Substitutions in a minibinder against a gamma-glutamylcyclotransferase family protein

The target is a gamma-glutamylcyclotransferase family protein from Methylacidiphilum.

Target sequence: MLFKNTDIKIFVYGTLRKGQCRNSILSCCEFIGLGTLYHFVMYDLGEYPAIIPGNGKVKGELYIVNRKILKELDYLEGVPFLFKREKVSISLLSSEYHQLEAYAYVYCNEIQNKPLIKHGDWIIYQNSPT

Starting binder sequence: QNENFTPEERRRLDQMREYIRQLKELIKQFRALGMEELARDASFYYERLGEDYNEGRTDVDLPRTRAVIAAIRELARRDQ

Predicted structure:
């Protein structure tokens, strides 16, 4: 077993990813690896992405956090007003058979007239020509 | 050392103070309506933004903060 059941695992797909503007909040946290969240769709909200349930996939990163960091992440994500922290199943890139339960931040407001990010990868999207 | 802020930093601090004022009003409204869970949730943002302001932290994500306050206002409006 790679991880303890009491570990708090967080899946980040946007500004908290490596190389993105908020990643430093996770700087002392254990990086587990890359993963994919199925059955969610990603949209561009301008300053940050958002995901909602739907027919798509989302690329992201898994970290182990403590309760202090989790509280800070909830603040940064506007919980419970903008995002809700939801339990999800993440398919690890390193092992096609391994899925991990983790928390992800799921948008809880209407998406109106926002660009769809079809491939579900905020890093690729941010690096694309306009 | 508060006097060493650039004009941009002062503009951001002024905007933070205005958001703090708006959060205080919303918390009062929620409590008057008996919505204690919402008041407690909004109070978390009020206290954190207040700490940031008092410490002169000008790198707060103002667009995200504005979006949070807008979402709180919509909840307060729906319950009117």
């Amino acid at each position: 077993m790679l991880f303890k059941n009491t570990d708090i695992k967080i899946f980040v797909y946007g500004t908290l990813r490596k190389g993105q503007c908020r990643n430093s909040i996770l700087s002392c946290c254990e990086f587990i690896g890359l993963g994919t969240l199925y059955h969610f769709v990603m949209y561009d909200l301008g300053e940050y992405p958002a995901i909602i349930p739907g027919n798509g996939k989302v690329k992201g990163e898994l970290y182990i956090v403590n309760r202090k960091i989790l509280k800070e992440l909830d603040y940064l994500e506007g919980v419970p007003f903008l995002f809700k922290r939801e339990k999800v199943s993440i398919s690890l890139l390193s092992s096609e058979y391994h899925q991990l339960e983790a928390y992800a931040y799921v948008y809880c407001n209407e998406i109106q007239n926002k660009p769809l990010i079809k491939h579900g990868d905020w890093i690729i999207y941010q690096n694309s020509p306009t | 050392q508060n006097e060493n802020f650039t004009p941009e930093e002062r503009r951001r601090l002024d905007q933070m103070r205005e958001y703090i004022r708006q959060l205080k009003e919303l918390i009062k409204q929620f409590r008057a309506l008996g919505m204690e869970e919402l008041a407690r949730d909004a109070s978390f943002y009020y206290e954190r933004l207040g700490e940031d302001y008092n410490e002169g932290r000008t790198d707060v994500d103002l667009p995200r903060t504005r979006a949070v306050i807008a979402a709180i206002r919509e909840l307060a409006r729906r319950d009117q």

All structures and binding effects described here are computed predictions, not measurements.

1. What happens to binding if L38V and R48L are introduced? Predicted binding stays about the same, so the starting sequence remains the working design. On the binder's second helix, Val38 rests against target Phe81, which Leu38 only grazed. Leu48 keeps the contact with target Tyr75 but cannot replace the arginine's salt bridge to target Glu72. That bridge seems dispensable, although a gain at one position could mask a loss at the other.

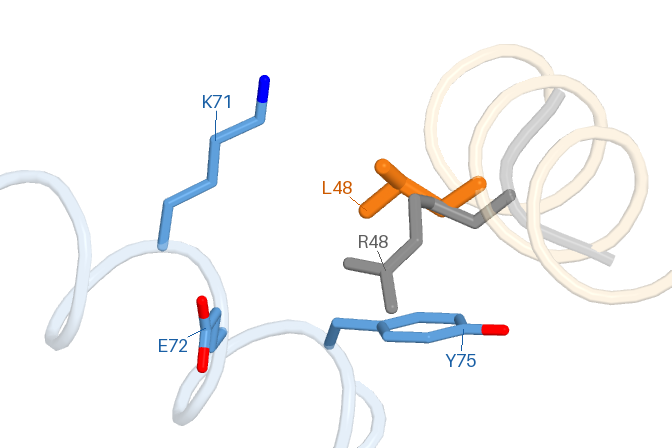
R48L beside target Lys71, Glu72 and Tyr75, with the old side chain in gray, the new one in orange and target residues in blue. Each close-up shows one of several predicted models, with close polar atoms joined by dashes; some don't hold up in repeat predictions, and the text doesn't count them.

2. Should D41V with R64V be a priority when choosing binders to make? No; predicted binding falls sharply. In the working design, binder Asp41 lies against target Pro80 and Phe81, while Arg64, on the binder's third helix, forms a salt bridge with target Glu77 and a hydrogen bond to the backbone of target Leu76. Valine can make neither bond, but the mutant cannot be placed reliably on the target, so the cause is uncertain.

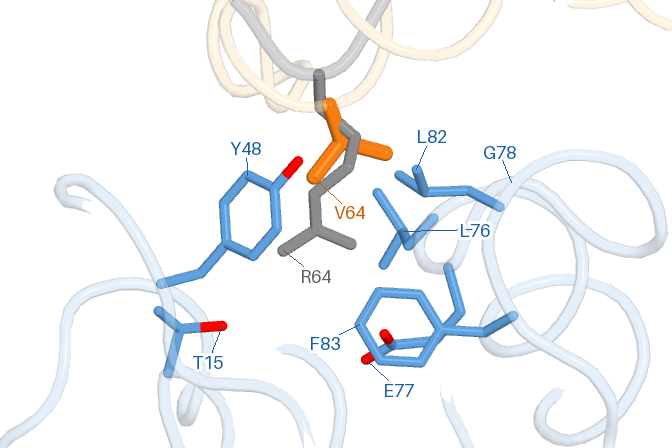
R64V among target residues including Tyr48, Leu76 and Glu77.

3. How does predicted affinity change with A42E? It holds roughly steady, and the substitution is not kept. The longer side chain reaches from the second helix to target Phe81, which alanine hardly met. Meanwhile, binder Tyr45 loses its hydrogen bonds to the target backbone at Asp74 and Val79, so gain and loss may cancel.

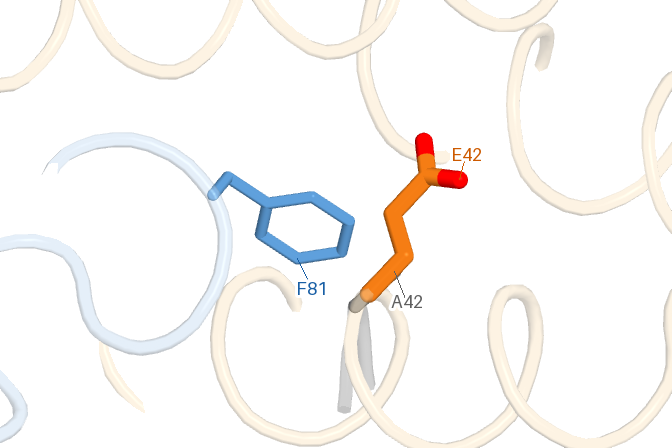
A42E next to target Phe81.

4. Which direction does binding move with R64V and L75Y? Downward, in the prediction. Binder Val64 only brushes the target, giving up arginine's salt bridge and backbone hydrogen bond. Farther along the third helix, the binder's new Tyr75 finds no lasting contact, whereas leucine lay against target Phe81. Either loss could account for the decline.

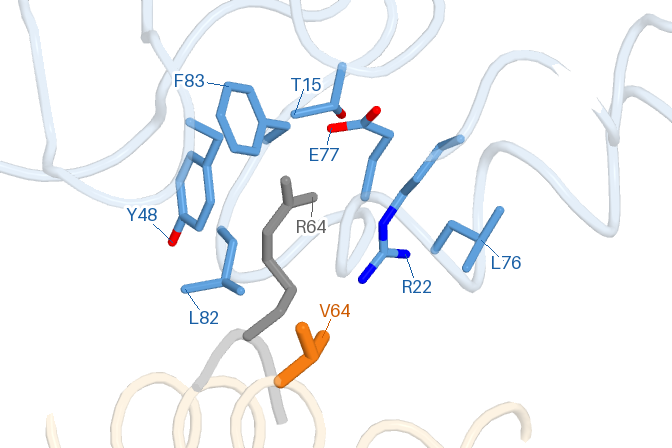
R64V with target Arg22, Leu76, Glu77 and Leu82 among its neighbors.

5. Is there any binding penalty or bonus from D61N with I72F? A large penalty is predicted, and the mutant has no dependable placement on the target. Asparagine removes the charge that lets Asp61, in a binder loop, pair with target Arg22. Phenylalanine adds bulk where binder Ile72 already meets target Phe81. Lost attraction and crowding are both plausible, and this mutant cannot separate them.

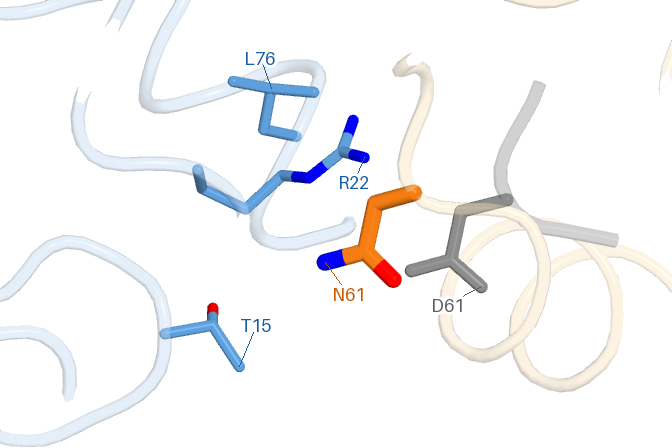
D61N near target Thr15, Arg22 and Leu76.

6. Do Y45Q and D52A raise binding? They don't; predicted binding is essentially flat, and neither is kept. On the second helix, Gln45 preserves much of tyrosine's packing and its hydrogen bond to the backbone of target Val79, though not the one to target Asp74. Ala52 gives up only a glancing contact with target Tyr75. A smaller polar side chain appears adequate at binder position 45.

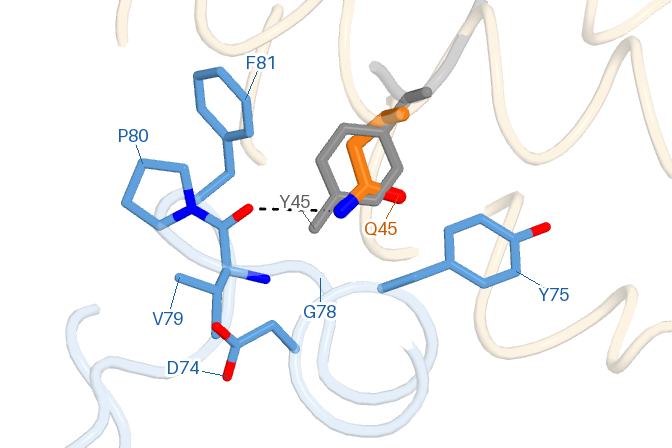
Y45Q beside target Asp74, Tyr75 and the stretch from Gly78 to Phe81.

7. What happens to binding if R48D is introduced alone? Predicted binding decreases. Binder Asp48 hydrogen-bonds to target Tyr75, but the salt bridge to target Glu72 disappears, as does the bond from binder Tyr45 to the backbone of target Asp74. Since leucine also gave up the bridge in the first mutant without evident cost, the trouble may be the negative charge placed near an acidic part of the target.

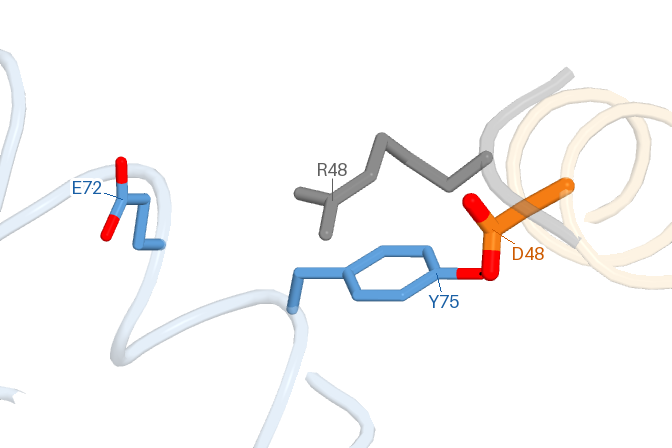
R48D with target Glu72 and Tyr75.

8. Does V68T deserve priority? Yes; predicted binding rises greatly, and this mutant becomes the working design. On the third helix, valine lay against target Leu82, whereas threonine sits against target Gly78 and Phe81. Nearby, the backbone of binder Asp59 gains a hydrogen bond to target Arg22, binder Asp61 meets target Leu76, and binder Arg64 trades its bond to the target's Leu76 backbone for one to Thr15. Threonine is about the size of valine, with a hydroxyl replacing a methyl. It may better suit the polar backbone of this target loop and let the binder settle differently, though it shows no hydrogen bond of its own to the target.

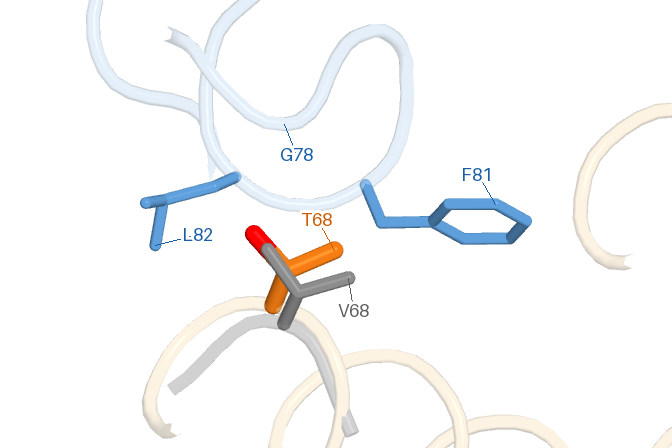
V68T beside target Gly78, Phe81 and Leu82.

9. What change in predicted affinity results from D41V? It falls. Valine on the second helix touches target Pro80 and Phe81 just as aspartate did, so the contacts do not explain the result. Nonpolar neighbors on the target are evidently no guarantee that a more hydrophobic side chain will help.

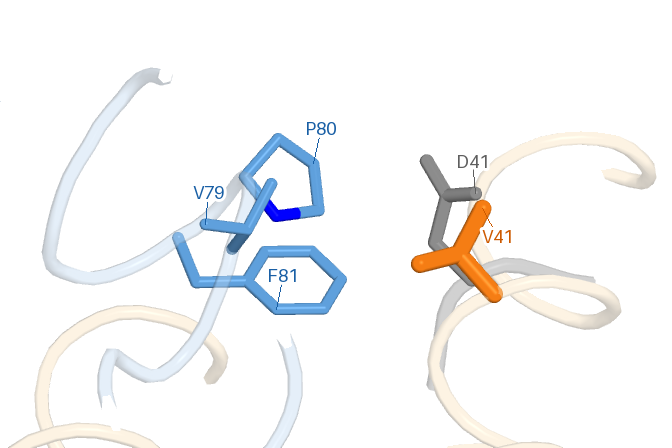
D41V alongside target Val79, Pro80 and Phe81.

10. Which way does binding move with R48N and T68V? Steeply downward, as modelled. Binder Val68 returns to target Leu82 and leaves Gly78, while binder Asn48 keeps target Tyr75 but lacks the salt bridge. Binder Tyr45 also loses its hydrogen bonds to the target backbone. Undoing the favorable threonine is the likeliest cause, given its effect alone, although R48N may contribute.

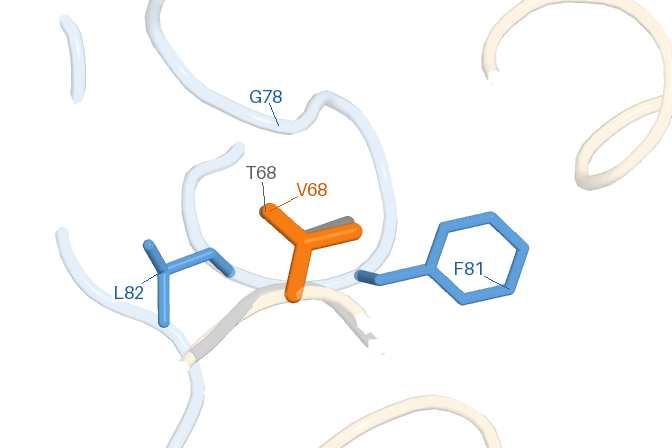
T68V beside target Gly78, Phe81 and Leu82.

11. Any binding penalty or bonus from R64W? A heavy penalty is predicted, with no trustworthy arrangement of the complex. In the working design, binder Arg64 lies along target Tyr48, Leu76 and Leu82, hydrogen-bonds to target Thr15 and pairs with target Glu77. A rigid, uncharged tryptophan probably cannot reproduce that combination of reach and polar bonding.

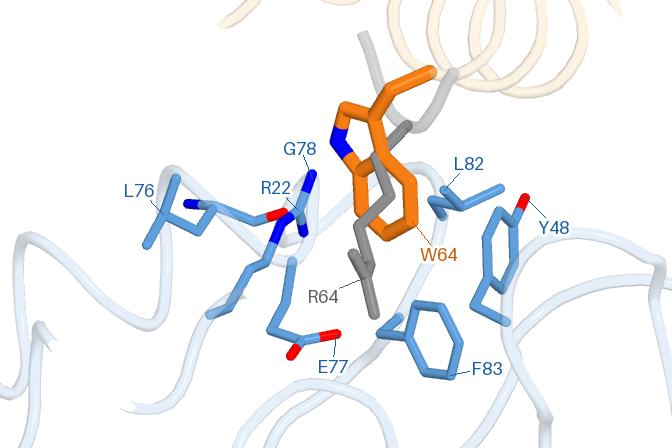
R64W amid target residues including Tyr48, Leu76, Glu77 and Leu82.

12. Does combining D52Y with R64M raise binding? It doesn't; it lowers predicted binding greatly. Binder Asp52 hydrogen-bonds to target Tyr75 in the working design, and tyrosine keeps only the packing. Binder Met64 still reaches target Tyr48 and Leu82, but without arginine's polar bonds to target Thr15 and Glu77. Binder Phe44 also parts from target Tyr75. Packing alone seems a poor replacement for these bonds, though each substitution's share is unknown.

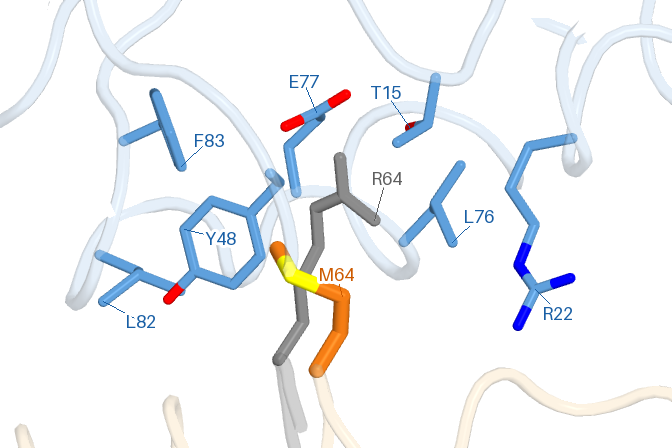
R64M with target Thr15, Tyr48, Glu77, Leu82 and Phe83 among the residues shown.

13. If R48D and P63A go in together, what happens to binding? It is predicted to decrease. Binder Asp48 stays against target Tyr75 without the bridge to target Glu72. Ala63, near the start of the third helix, touches target Glu47 as proline did. R48D was unfavorable alone and could be enough to explain this, leaving the effect of P63A unclear.

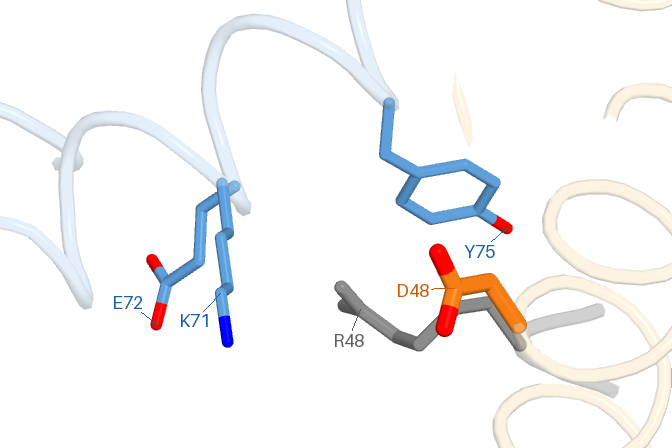
R48D near target Lys71, Glu72 and Tyr75.

14. Should A42L with R64L be prioritized? No; expected binding falls. Binder Leu42 makes fuller contact with target Phe81 than alanine did. Binder Leu64 still meets target Tyr48 and Leu76 but forfeits arginine's hydrogen bond and salt bridge, and binder Phe44 and Tyr45 lose contacts too. The result fits a need for arginine at position 64, without isolating it.

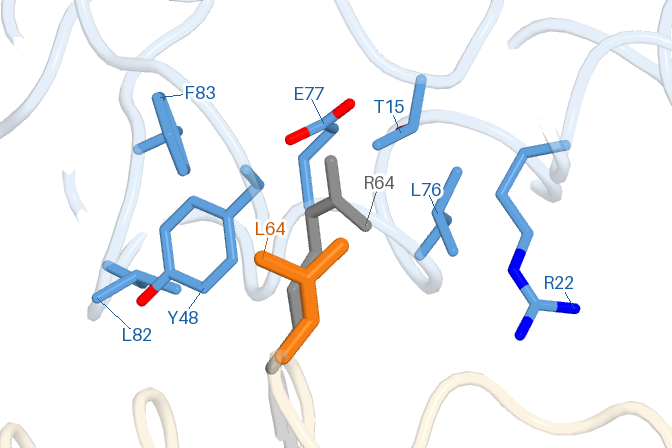
R64L near target residues including Thr15, Tyr48, Leu76 and Glu77.

15. How does predicted affinity respond to A67D and A76V? It rises, and both third-helix substitutions join the working design. Binder Asp67 keeps alanine's contact with target Leu82 and adds a hydrogen bond to target Tyr48, whose hydroxyl is a natural partner for a carboxylate. Binder Phe30 and Ala42 also close in on target Phe81. Binder position 76 has no consistent target contact before or after, so Asp67 is the more obvious contributor, but an indirect effect of Val76 remains possible.

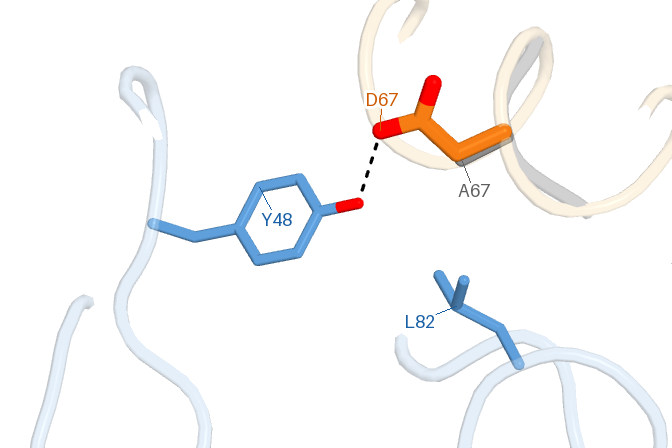
A67D with target Tyr48 and Leu82.

16. In which direction do Y45H and R48N move binding? Upward, by prediction, and both are carried into the working design. Binder His45 retains packing with target Tyr75, Gly78 and Phe81 and the hydrogen bond to the target's Val79 backbone, while dropping the one to Asp74. Binder Asn48 touches target Tyr75 and forms no salt bridge. Binder Phe44 now reaches target Lys71 and Asp74, and the backbone of binder Leu49 hydrogen-bonds to target Tyr75. The two smaller side chains may let the second helix fit more closely, but the gain can be assigned only to the pair.

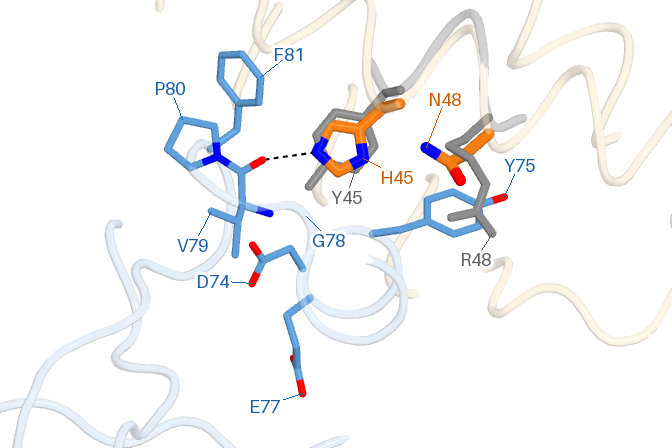
Y45H and R48N facing target residues including Asp74, Tyr75, Gly78, Val79 and Phe81.

17. Do N48M and I72W bring a binding penalty or a bonus? A severe penalty is predicted, and no convincing bound position emerges. In the working design, binder Asn48 meets target Tyr75 and binder Ile72 meets target Phe81. The earlier mutant containing I72F fared similarly, which suggests that a large ring crowds position 72, although each ring came with a second substitution.

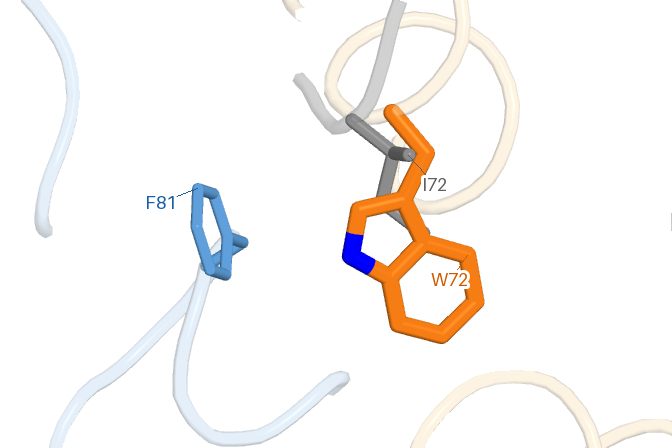
I72W next to target Phe81.

18. Does R64Y raise binding? It doesn't; predicted binding drops. Binder Tyr64 hydrogen-bonds to target Thr15 and Arg22 and still lies against target Tyr48, but it cannot form a salt bridge with target Glu77. In the binder loop, Asp59 loses its backbone bond to target Arg22, and Asp61 leaves target Leu76. The hydroxyl may be why tyrosine costs less than tryptophan did, yet it does not appear to make up for the missing charge.

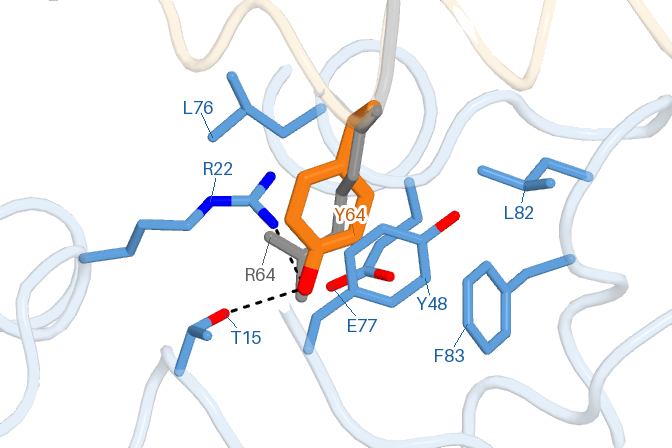
R64Y among target residues including Thr15, Arg22, Tyr48 and Glu77.

The best design overall carries Y45H, R48N, A67D, V68T and A76V. It is predicted to bind far better than the starting sequence, and its interface is modelled with confidence.

Final binder sequence: QNENFTPEERRRLDQMREYIRQLKELIKQFRALGMEELARDASFHYENLGEDYNEGRTDVDLPRTRDTIAAIRELVRRDQ

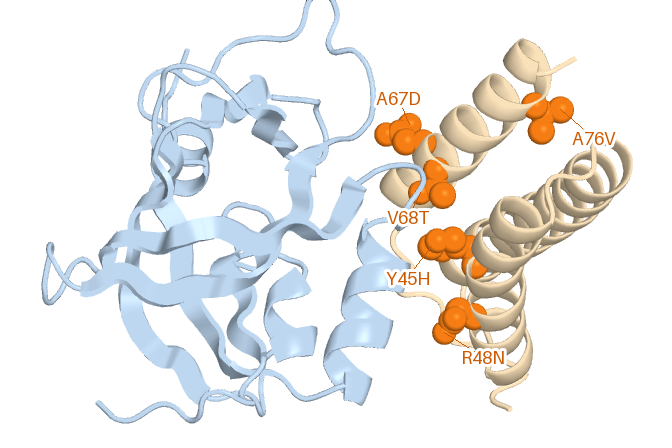
The whole final complex, with the target in pale blue, the binder in pale orange and side chains that differ from the start as orange spheres.

What does this target want from a binder? The predictions favor a polar set of anchors on the third helix and the loop before it. Threonine at binder position 68, against target Gly78 and Phe81, gives the clearest gain from a single substitution. Binder Arg64 supplies length, a hydrogen bond to target Thr15 and a charge to match target Glu77. Aspartates at binder positions 61 and 67 engage target Arg22 and Tyr48 respectively, though their support comes from double mutants.

On the second helix, the predictions favor histidine at 45 together with asparagine at 48, with binder Phe44 and Asp52 helping to enclose target Tyr75. Target Phe81 sits in a largely nonpolar cradle formed by binder Phe30, Leu38, Ala42, Ala71, Ile72 and Leu75, joined by Asp41. The predictions argue against replacing binder Arg64 with an aliphatic or aromatic residue, against aspartate at 48, against valine at 41 or 68 and, more tentatively, against large aromatic rings at 72.